User: My target is FliL, a flagellar protein from Helicobacter. Where does my 72-residue minibinder sit on it?

Target: MDLINDKKEEENSDGGGSNAPSVQVANLSPEQQALLQNEAYKNPAAIQPIEKDFVINLKSPNPDNMREGGFVKFKATLLLGDKNTVKEIDAKVDVVRSVITDATSAFTGVELQSAQGRQKLANSIVSSLNSVLTDGKVAAIVFPDFVLQP

Starting binder: SRPFLLIVRAKEKAAVRRELRYLEKKYGVKILEEYVLNPGENEMVFIVFYKSERIARRFLREFRRFIRRLGQ

Modelled complex:
Amino acid sequence: MDLINDKKEEENSDGGGSNAPSVQVANLSPEQQALLQNEAYKNPAAIQPIEKDFVINLKSPNPDNMREGGFVKFKATLLLGDKNTVKEIDAKVDVVRSVITDATSAFTGVELQSAQGRQKLANSIVSSLNSVLTDGKVAAIVFPDFVLQP
Amino acid sequence: SRPFLLIVRAKEKAAVRRELRYLEKKYGVKILEEYVLNPGENEMVFIVFYKSERIARRFLREFRRFIRRLGQ
Repeated sequence: MDLINDKKEEENSDGGGSNAPSVQVANLSPEQQALLQNEAYKNPAAIQPIEKDFVINLKSPNPDNMREGGFVKFKATLLLGDKNTVKEIDAKVDVVRSVITDATSAFTGVELQSAQGRQKLANSIVSSLNSVLTDGKVAAIVFPDFVLQP
Repeated sequence: SRPFLLIVRAKEKAAVRRELRYLEKKYGVKILEEYVLNPGENEMVFIVFYKSERIARRFLREFRRFIRRLGQ
């Protein structure tokens, strides 16, 4: 066990209200522990934010009511195994955005509520991106500011 | 050394991210922002990789001081 986790700072929230800033140290989830097996996640050759938010309608869990799908909003950041991939992604940004949008729209809001479902989404996007890039050097994707309306 | 999660609740997201980039360089830690969960409106989650327990403790002490100053 890491000595850092013995520091319990939750009871020090004396900022006068529920809006006070706070910080907590915790263990990684099983999904995040799996990411530690990915060297490019720990030490990427490049980190490339994709400009503009993604707002995507999700797959409806009820085939009789397509409006039940909800939507997701996120930013996307690619972790790259090769710095040369940055220029290809920039040149193909519309394709990259289309791949991310298409892959995301195949998921339901229920699936994306869990970390496991979001990891499945991340893996699907990485696989699809690598199929359309010349050398396929996308190692991982992360989703800053992920907002889900199921 | 095992990485850890740093779970930050603050409205000043840009300031938090800027401070973490500064501390990343100062202490030689590696910080990745993690978004796999659907965080609350003012919540950010980071994974921190560090070389030694001493470095991690110093990093945390300074970052906690920064967070307290935000609450002024």

Advisor: It lies along the target's Ser22 to Ala26 strand, reaching a helical patch around Leu36 and the stretch from Val142 to Asp145. Every structure and outcome here is computed, with no experiment to confirm it. Mutated residues are always the binder's, their partners are FliL's, and the template is the best design so far.

User: What about Val36 to Phe with Tyr50 to Ile?

Advisor: Val36's backbone hydrogen-bonds to Arg118; Tyr50 has no steady partner. The mutant scores level with the template, which stays. Phe36 rests against Leu35 and Ala122, perhaps trading that bond for comparable packing.

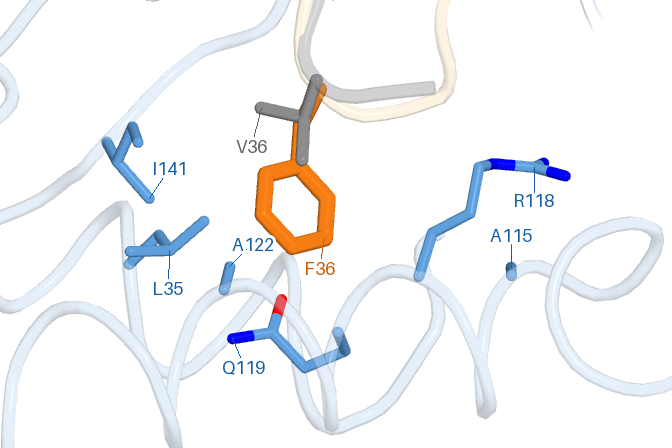
Val36 to Phe (old side chain gray, new orange), with target residues including Leu35, Arg118 and Ala122 in blue. Each close-up shows one of several predicted models, with close polar atoms joined by dashes; some don't hold up in repeat predictions, and the text doesn't count them.

User: Pro3 to Val, Ile7 to Lys, Arg9 to Lys and Lys30 to Leu?

Advisor: Pro3 touches Leu36, Ile7 and Arg9 pair backbones with Gln24 and Ser22, and Lys30 grazes Asn43. This set is predicted to weaken binding. No reliable pose emerges, so disturbed strand pairing is only a guess.

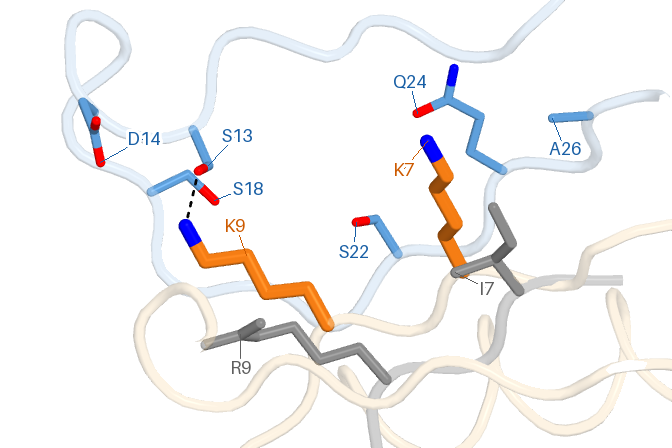
Arg9 to Lys and Ile7 to Lys, near target Ser22 and Gln24.

User: Tyr35 to Phe, Phe49 to Leu and Ile67 to Met?

Advisor: Tyr35 contacts Val142 and Phe143, Phe49 contacts Leu36 and Lys42, and Ile67 covers Pro21 to Val23. The mutant scores above the template and replaces it. Those contacts persist, while binder Leu37 gains Phe146 and Ile47 gains Leu36, suggesting a snugger hydrophobic fit overall.

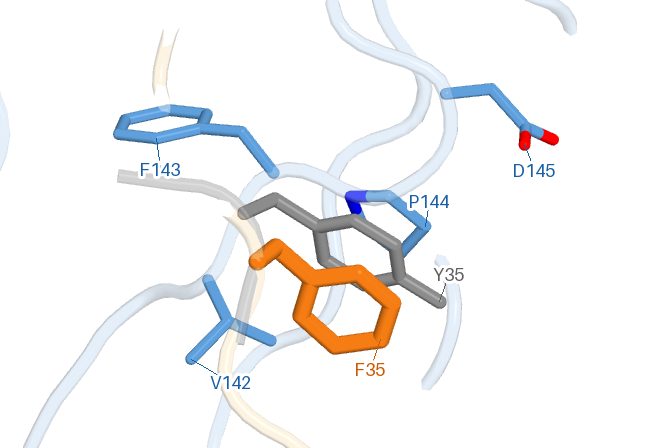
Tyr35 to Phe, beside target Val142 and Phe143.

User: Lys30 to Arg, Glu34 to Ala, Val36 to Gln and Val45 to Phe?

Advisor: Lys30 hydrogen-bonds to Asn43, Glu34 leans on Gln32, and Val36 and Val45 graze Phe146 and Gln32, respectively. Together the mutations are predicted to boost binding greatly, giving a new template. Arg30 bonds to Lys42's backbone, and Gln36 pairs backbones with Pro144 and Phe146. The loop may sit better, though no mutation is isolated.

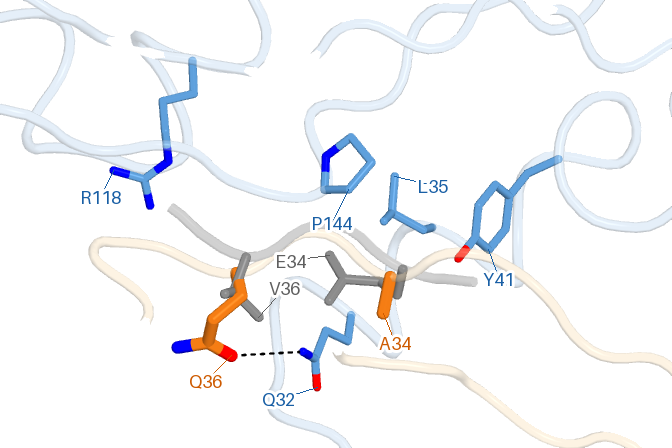
Val36 to Gln and Glu34 to Ala, near target Gln32 and Pro144.

User: Ala34 to Ile with Pro39 to Lys?

Advisor: Ala34 brushes Gln32 and Tyr41; Pro39 rests on Asp145. This mutant scores far below the template. Lys39 forms a salt bridge with Asp145 and Ile34 meets Gln32, but binder Phe35 loses Glu31 and Gln32, possibly through crowding.

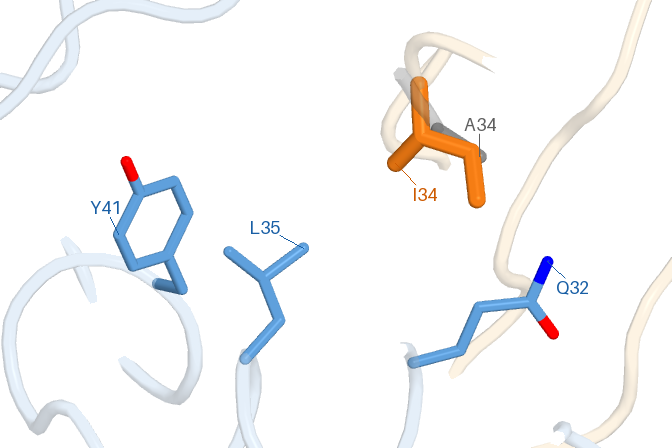
Ala34 to Ile, near target Gln32 and Tyr41.

User: Val8 to Tyr, Pro39 to Tyr, Arg57 to Glu and Leu60 to Met?

Advisor: Val8 skims Val23, Pro39 meets Asp145, Arg57 skims Leu3, and Leu60 contacts Leu3 and Val25. Binding is predicted to diminish sharply. The model cannot place the mutant reliably, leaving the cause open.

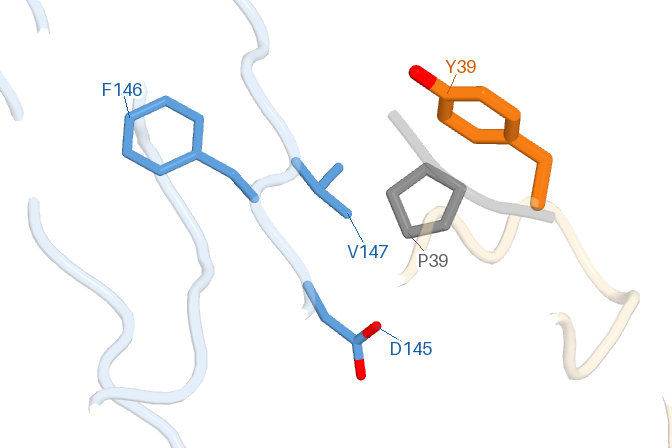
Pro39 to Tyr, overlaid on the earlier pose near target Asp145.

User: Pro39 to Val with Tyr50 to Ile?

Advisor: Pro39 sits against Asp145, and Tyr50 now against Leu3. The pair is predicted to weaken binding greatly. Val39 only grazes Arg118, and Ile50 hardly reaches Leu3. Losing proline's rigidity or tyrosine's reach could be responsible.

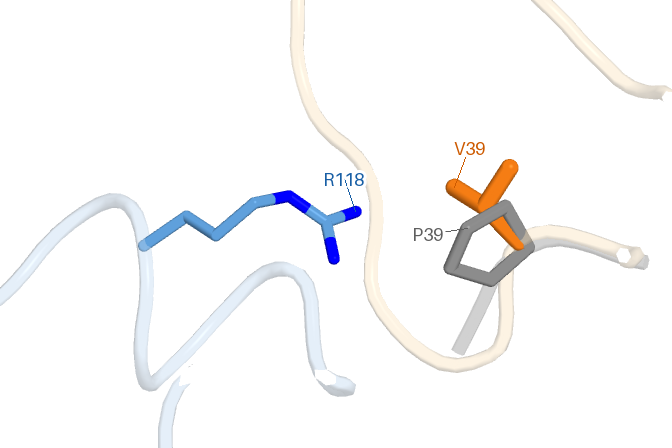
Pro39 to Val, near target Arg118.

User: Ala10 to His, Phe35 to Trp, Gln36 to Phe and Phe63 to Trp?

Advisor: Ala10 grazes Pro21, Phe35 nestles against Phe143 and Phe146, Gln36 bonds to Pro144 and Phe146, and Phe63 covers Val23. The result scores far below the template, with no dependable pose. Every replacement is larger, so crowding is plausible.

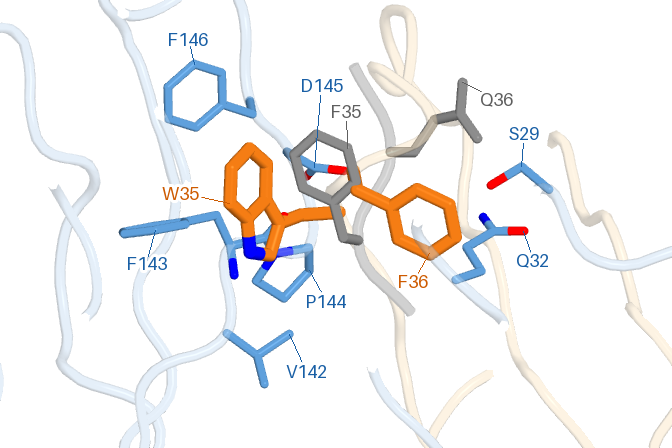
Phe35 to Trp and Gln36 to Phe, overlaid on the earlier pose near target Phe143 and Phe146.

User: Phe35 to Gln with Met67 to Ile?

Advisor: Phe35 touches Glu31, Arg118, Phe143 and Phe146; Met67 covers Pro21 to Val23. This is predicted to strengthen binding and becomes the template. Ile67 keeps the same partners, while Gln35 hydrogen-bonds to Glu31 and Phe143's backbone. An amide probably satisfies polar groups that a phenyl ring cannot.

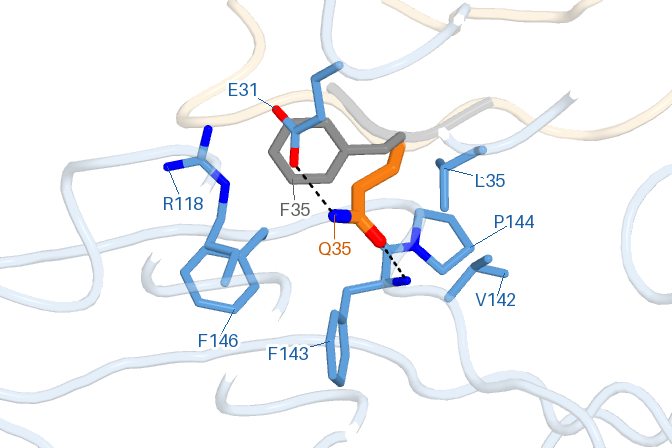
Phe35 to Gln, near target Glu31 and Phe143.

User: Ala34 to Ser with Pro39 to Asn?

Advisor: Ala34 rests on Gln32; Pro39 skims Asp145 to Val147. Predicted binding weakens steeply, and no trustworthy pose remains. These polar replacements may unsettle the loop.

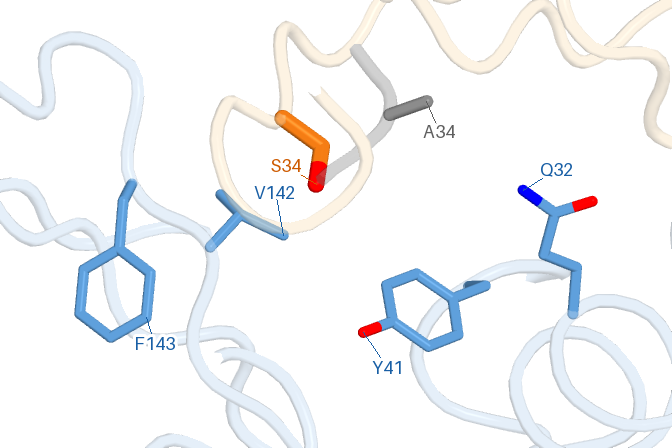
Ala34 to Ser, near target Gln32 and Tyr41.

User: Leu32 to Trp, Phe63 to Thr, Ile67 to Asn and Arg68 to His?

Advisor: Leu32 contacts Tyr41 and Lys42, Phe63 and Ile67 share Val23, and Arg68 grazes Glu9. The mutant scores far below the template. Its placement is uncertain, but smaller or polar replacements may strip hydrophobic cover from FliL's strand.

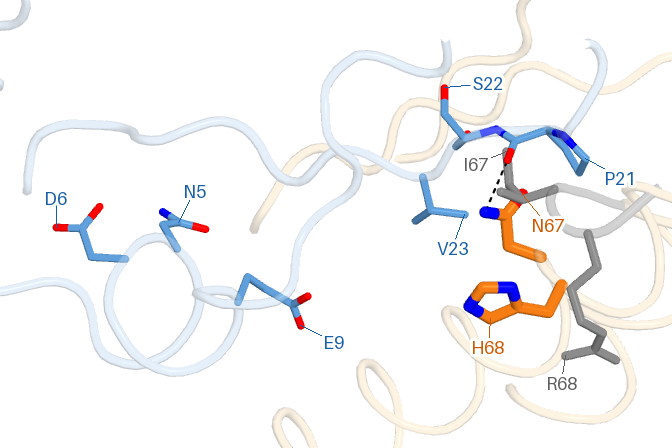
Ile67 to Asn and Arg68 to His, near target Glu9 and Val23.

User: Ala34 to Pro with Asn38 to Gly?

Advisor: Ala34 touches Gln32; Asn38 bonds to the backbones of Phe146 and Leu148. These are predicted to diminish binding greatly, without a credible pose. Proline restricts a backbone and glycine loosens it, so either might distort the loop.

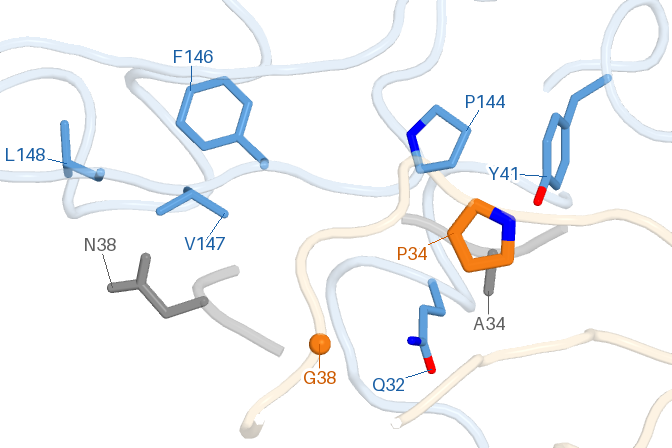
Asn38 to Gly and Ala34 to Pro, overlaid on the earlier pose near target Gln32 and Phe146.

User: Pro3 to Arg, Gln36 to Pro and Leu49 to Phe?

Advisor: Pro3 contacts Leu28 and Leu36, Gln36 now bonds to Gln32, and Leu49 contacts Leu36 and Lys42. This combination scores far below the template. Arg3 keeps its partners, but Pro36 loses Gln32, Phe49 loses Lys42, and binder Gln35 loses Glu31. Proline may disrupt the loop's hydrogen bonding.

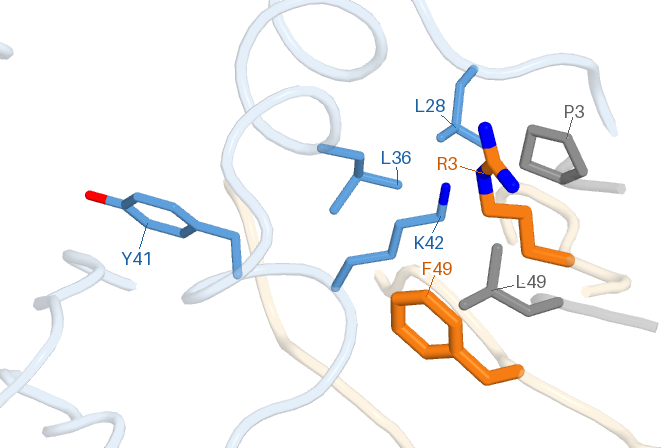
Pro3 to Arg and Leu49 to Phe, near target Leu28 and Leu36.

User: Arg30 to Trp with Leu60 to Val?

Advisor: Arg30 brushes Lys42 and Pro44; Leu60 covers Val25. Binding is predicted to weaken severely. Val60 keeps Val25, but the pose shifts, with Trp30 reaching Gly81, Lys137 and Ala139 and binder Leu32 leaving Tyr41. The large ring may pull the binder out of position.

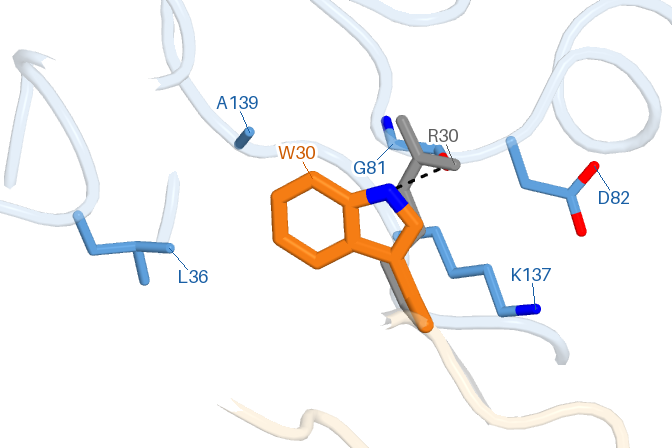
Arg30 to Trp, near target Gly81, Lys137 and Ala139.

User: Pro3 to Ile, Leu5 to Val and Phe45 to Val?

Advisor: Pro3 and Leu5 share Leu28, Leu5 also pairs with Ala26, and Phe45 skims Gln32. The mutant scores far below the template and cannot be placed confidently. Shorter side chains might leave gaps in the packing.

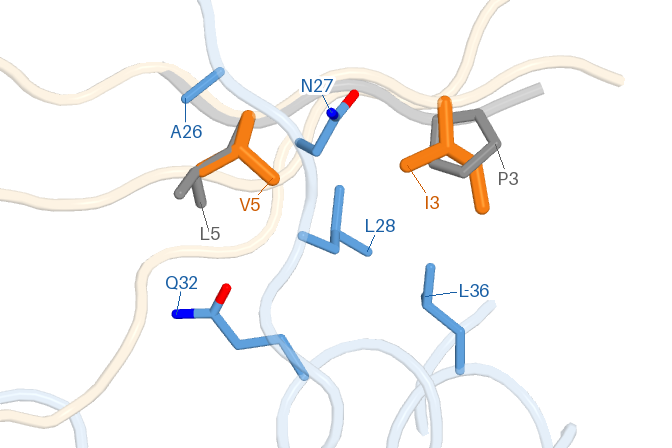
Leu5 to Val and Pro3 to Ile, overlaid on the earlier pose near target Ala26 and Leu28.

User: Ala14 to Glu with Ile55 to Thr?

Advisor: Neither original residue steadily touches FliL. The pair is predicted to boost binding and is carried forward. The replacements have no steady partners either; binder Leu5 gains Asn27 and Gln36 loses Gln32, but contacts do not explain the result.

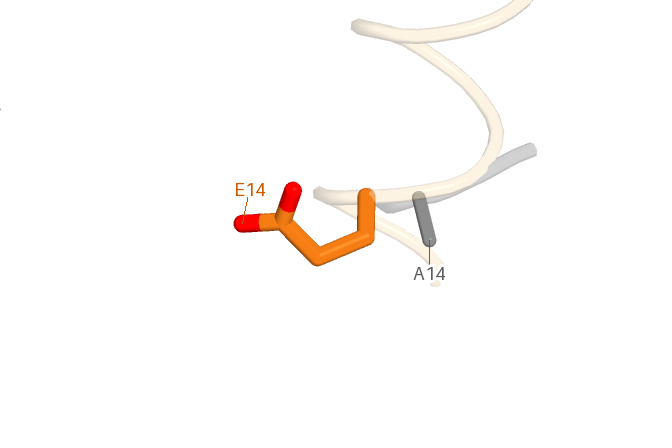
Ala14 to Glu, with no target residue near enough to draw.

User: Ala10 to Trp, Leu49 to Glu and Glu53 to Phe?

Advisor: Ala10 grazes Pro21, Leu49 rests on Lys42, and Glu53 skims Met1 and Leu3. Predicted binding diminishes sharply. Trp10 settles on Ala20 and Pro21, and Phe53 on Met1 and Leu3, but Glu49 loses contact. Added packing apparently cannot offset a charge at a hydrophobic position.

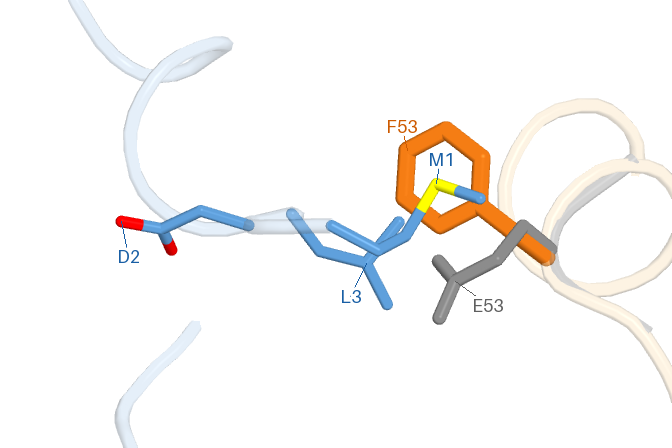
Glu53 to Phe, near target Met1 and Leu3.

User: Which design is best overall?

Advisor: The template that gained Glu14 and Thr55, which scores far above the start and has a confidently predicted interface. It also carries Arg30, Ala34, Gln35, Gln36, Phe45 and Leu49.

Final binder: SRPFLLIVRAKEKEAVRRELRYLEKKYGVRILEAQQLNPGENEMFFIVLYKSERTARRFLREFRRFIRRLGQ

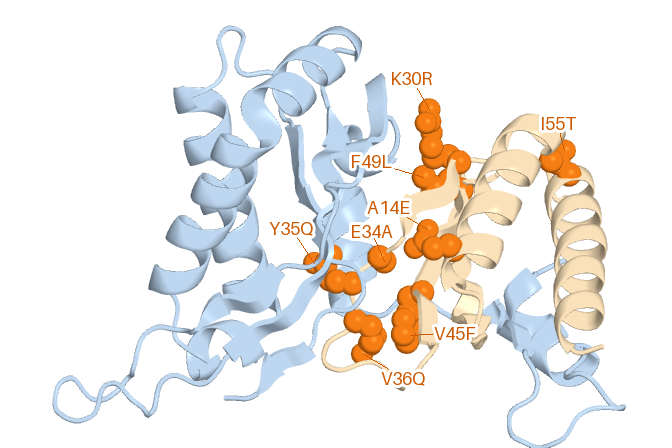
The final complex, with target pale blue, binder pale orange and changed side chains as orange spheres.

User: What does FliL want from a binder?

Advisor: The predictions favor backbone pairing from binder Leu5, Ile7 and Arg9 to FliL's strand, with hydrophobic cover from binder Phe4, Leu60, Phe63 and Ile67. Nonpolar side chains at binder positions 3, 32, 47 and 49 suit the helical patch, while positive Lys13 and Arg17 meet target Asp145. In the binder's loop, they favor small Ala34, hydrogen-bonding Gln35 and Asn38, hydrophobic Leu37 and rigid Pro39.

They disfavor replacing Ala34 or Pro39, adding proline or glycine to that loop, putting tryptophan at 30, and making positions 49, 63 or 67 polar. Because the mutations come in groups, each single-position lesson remains an inference.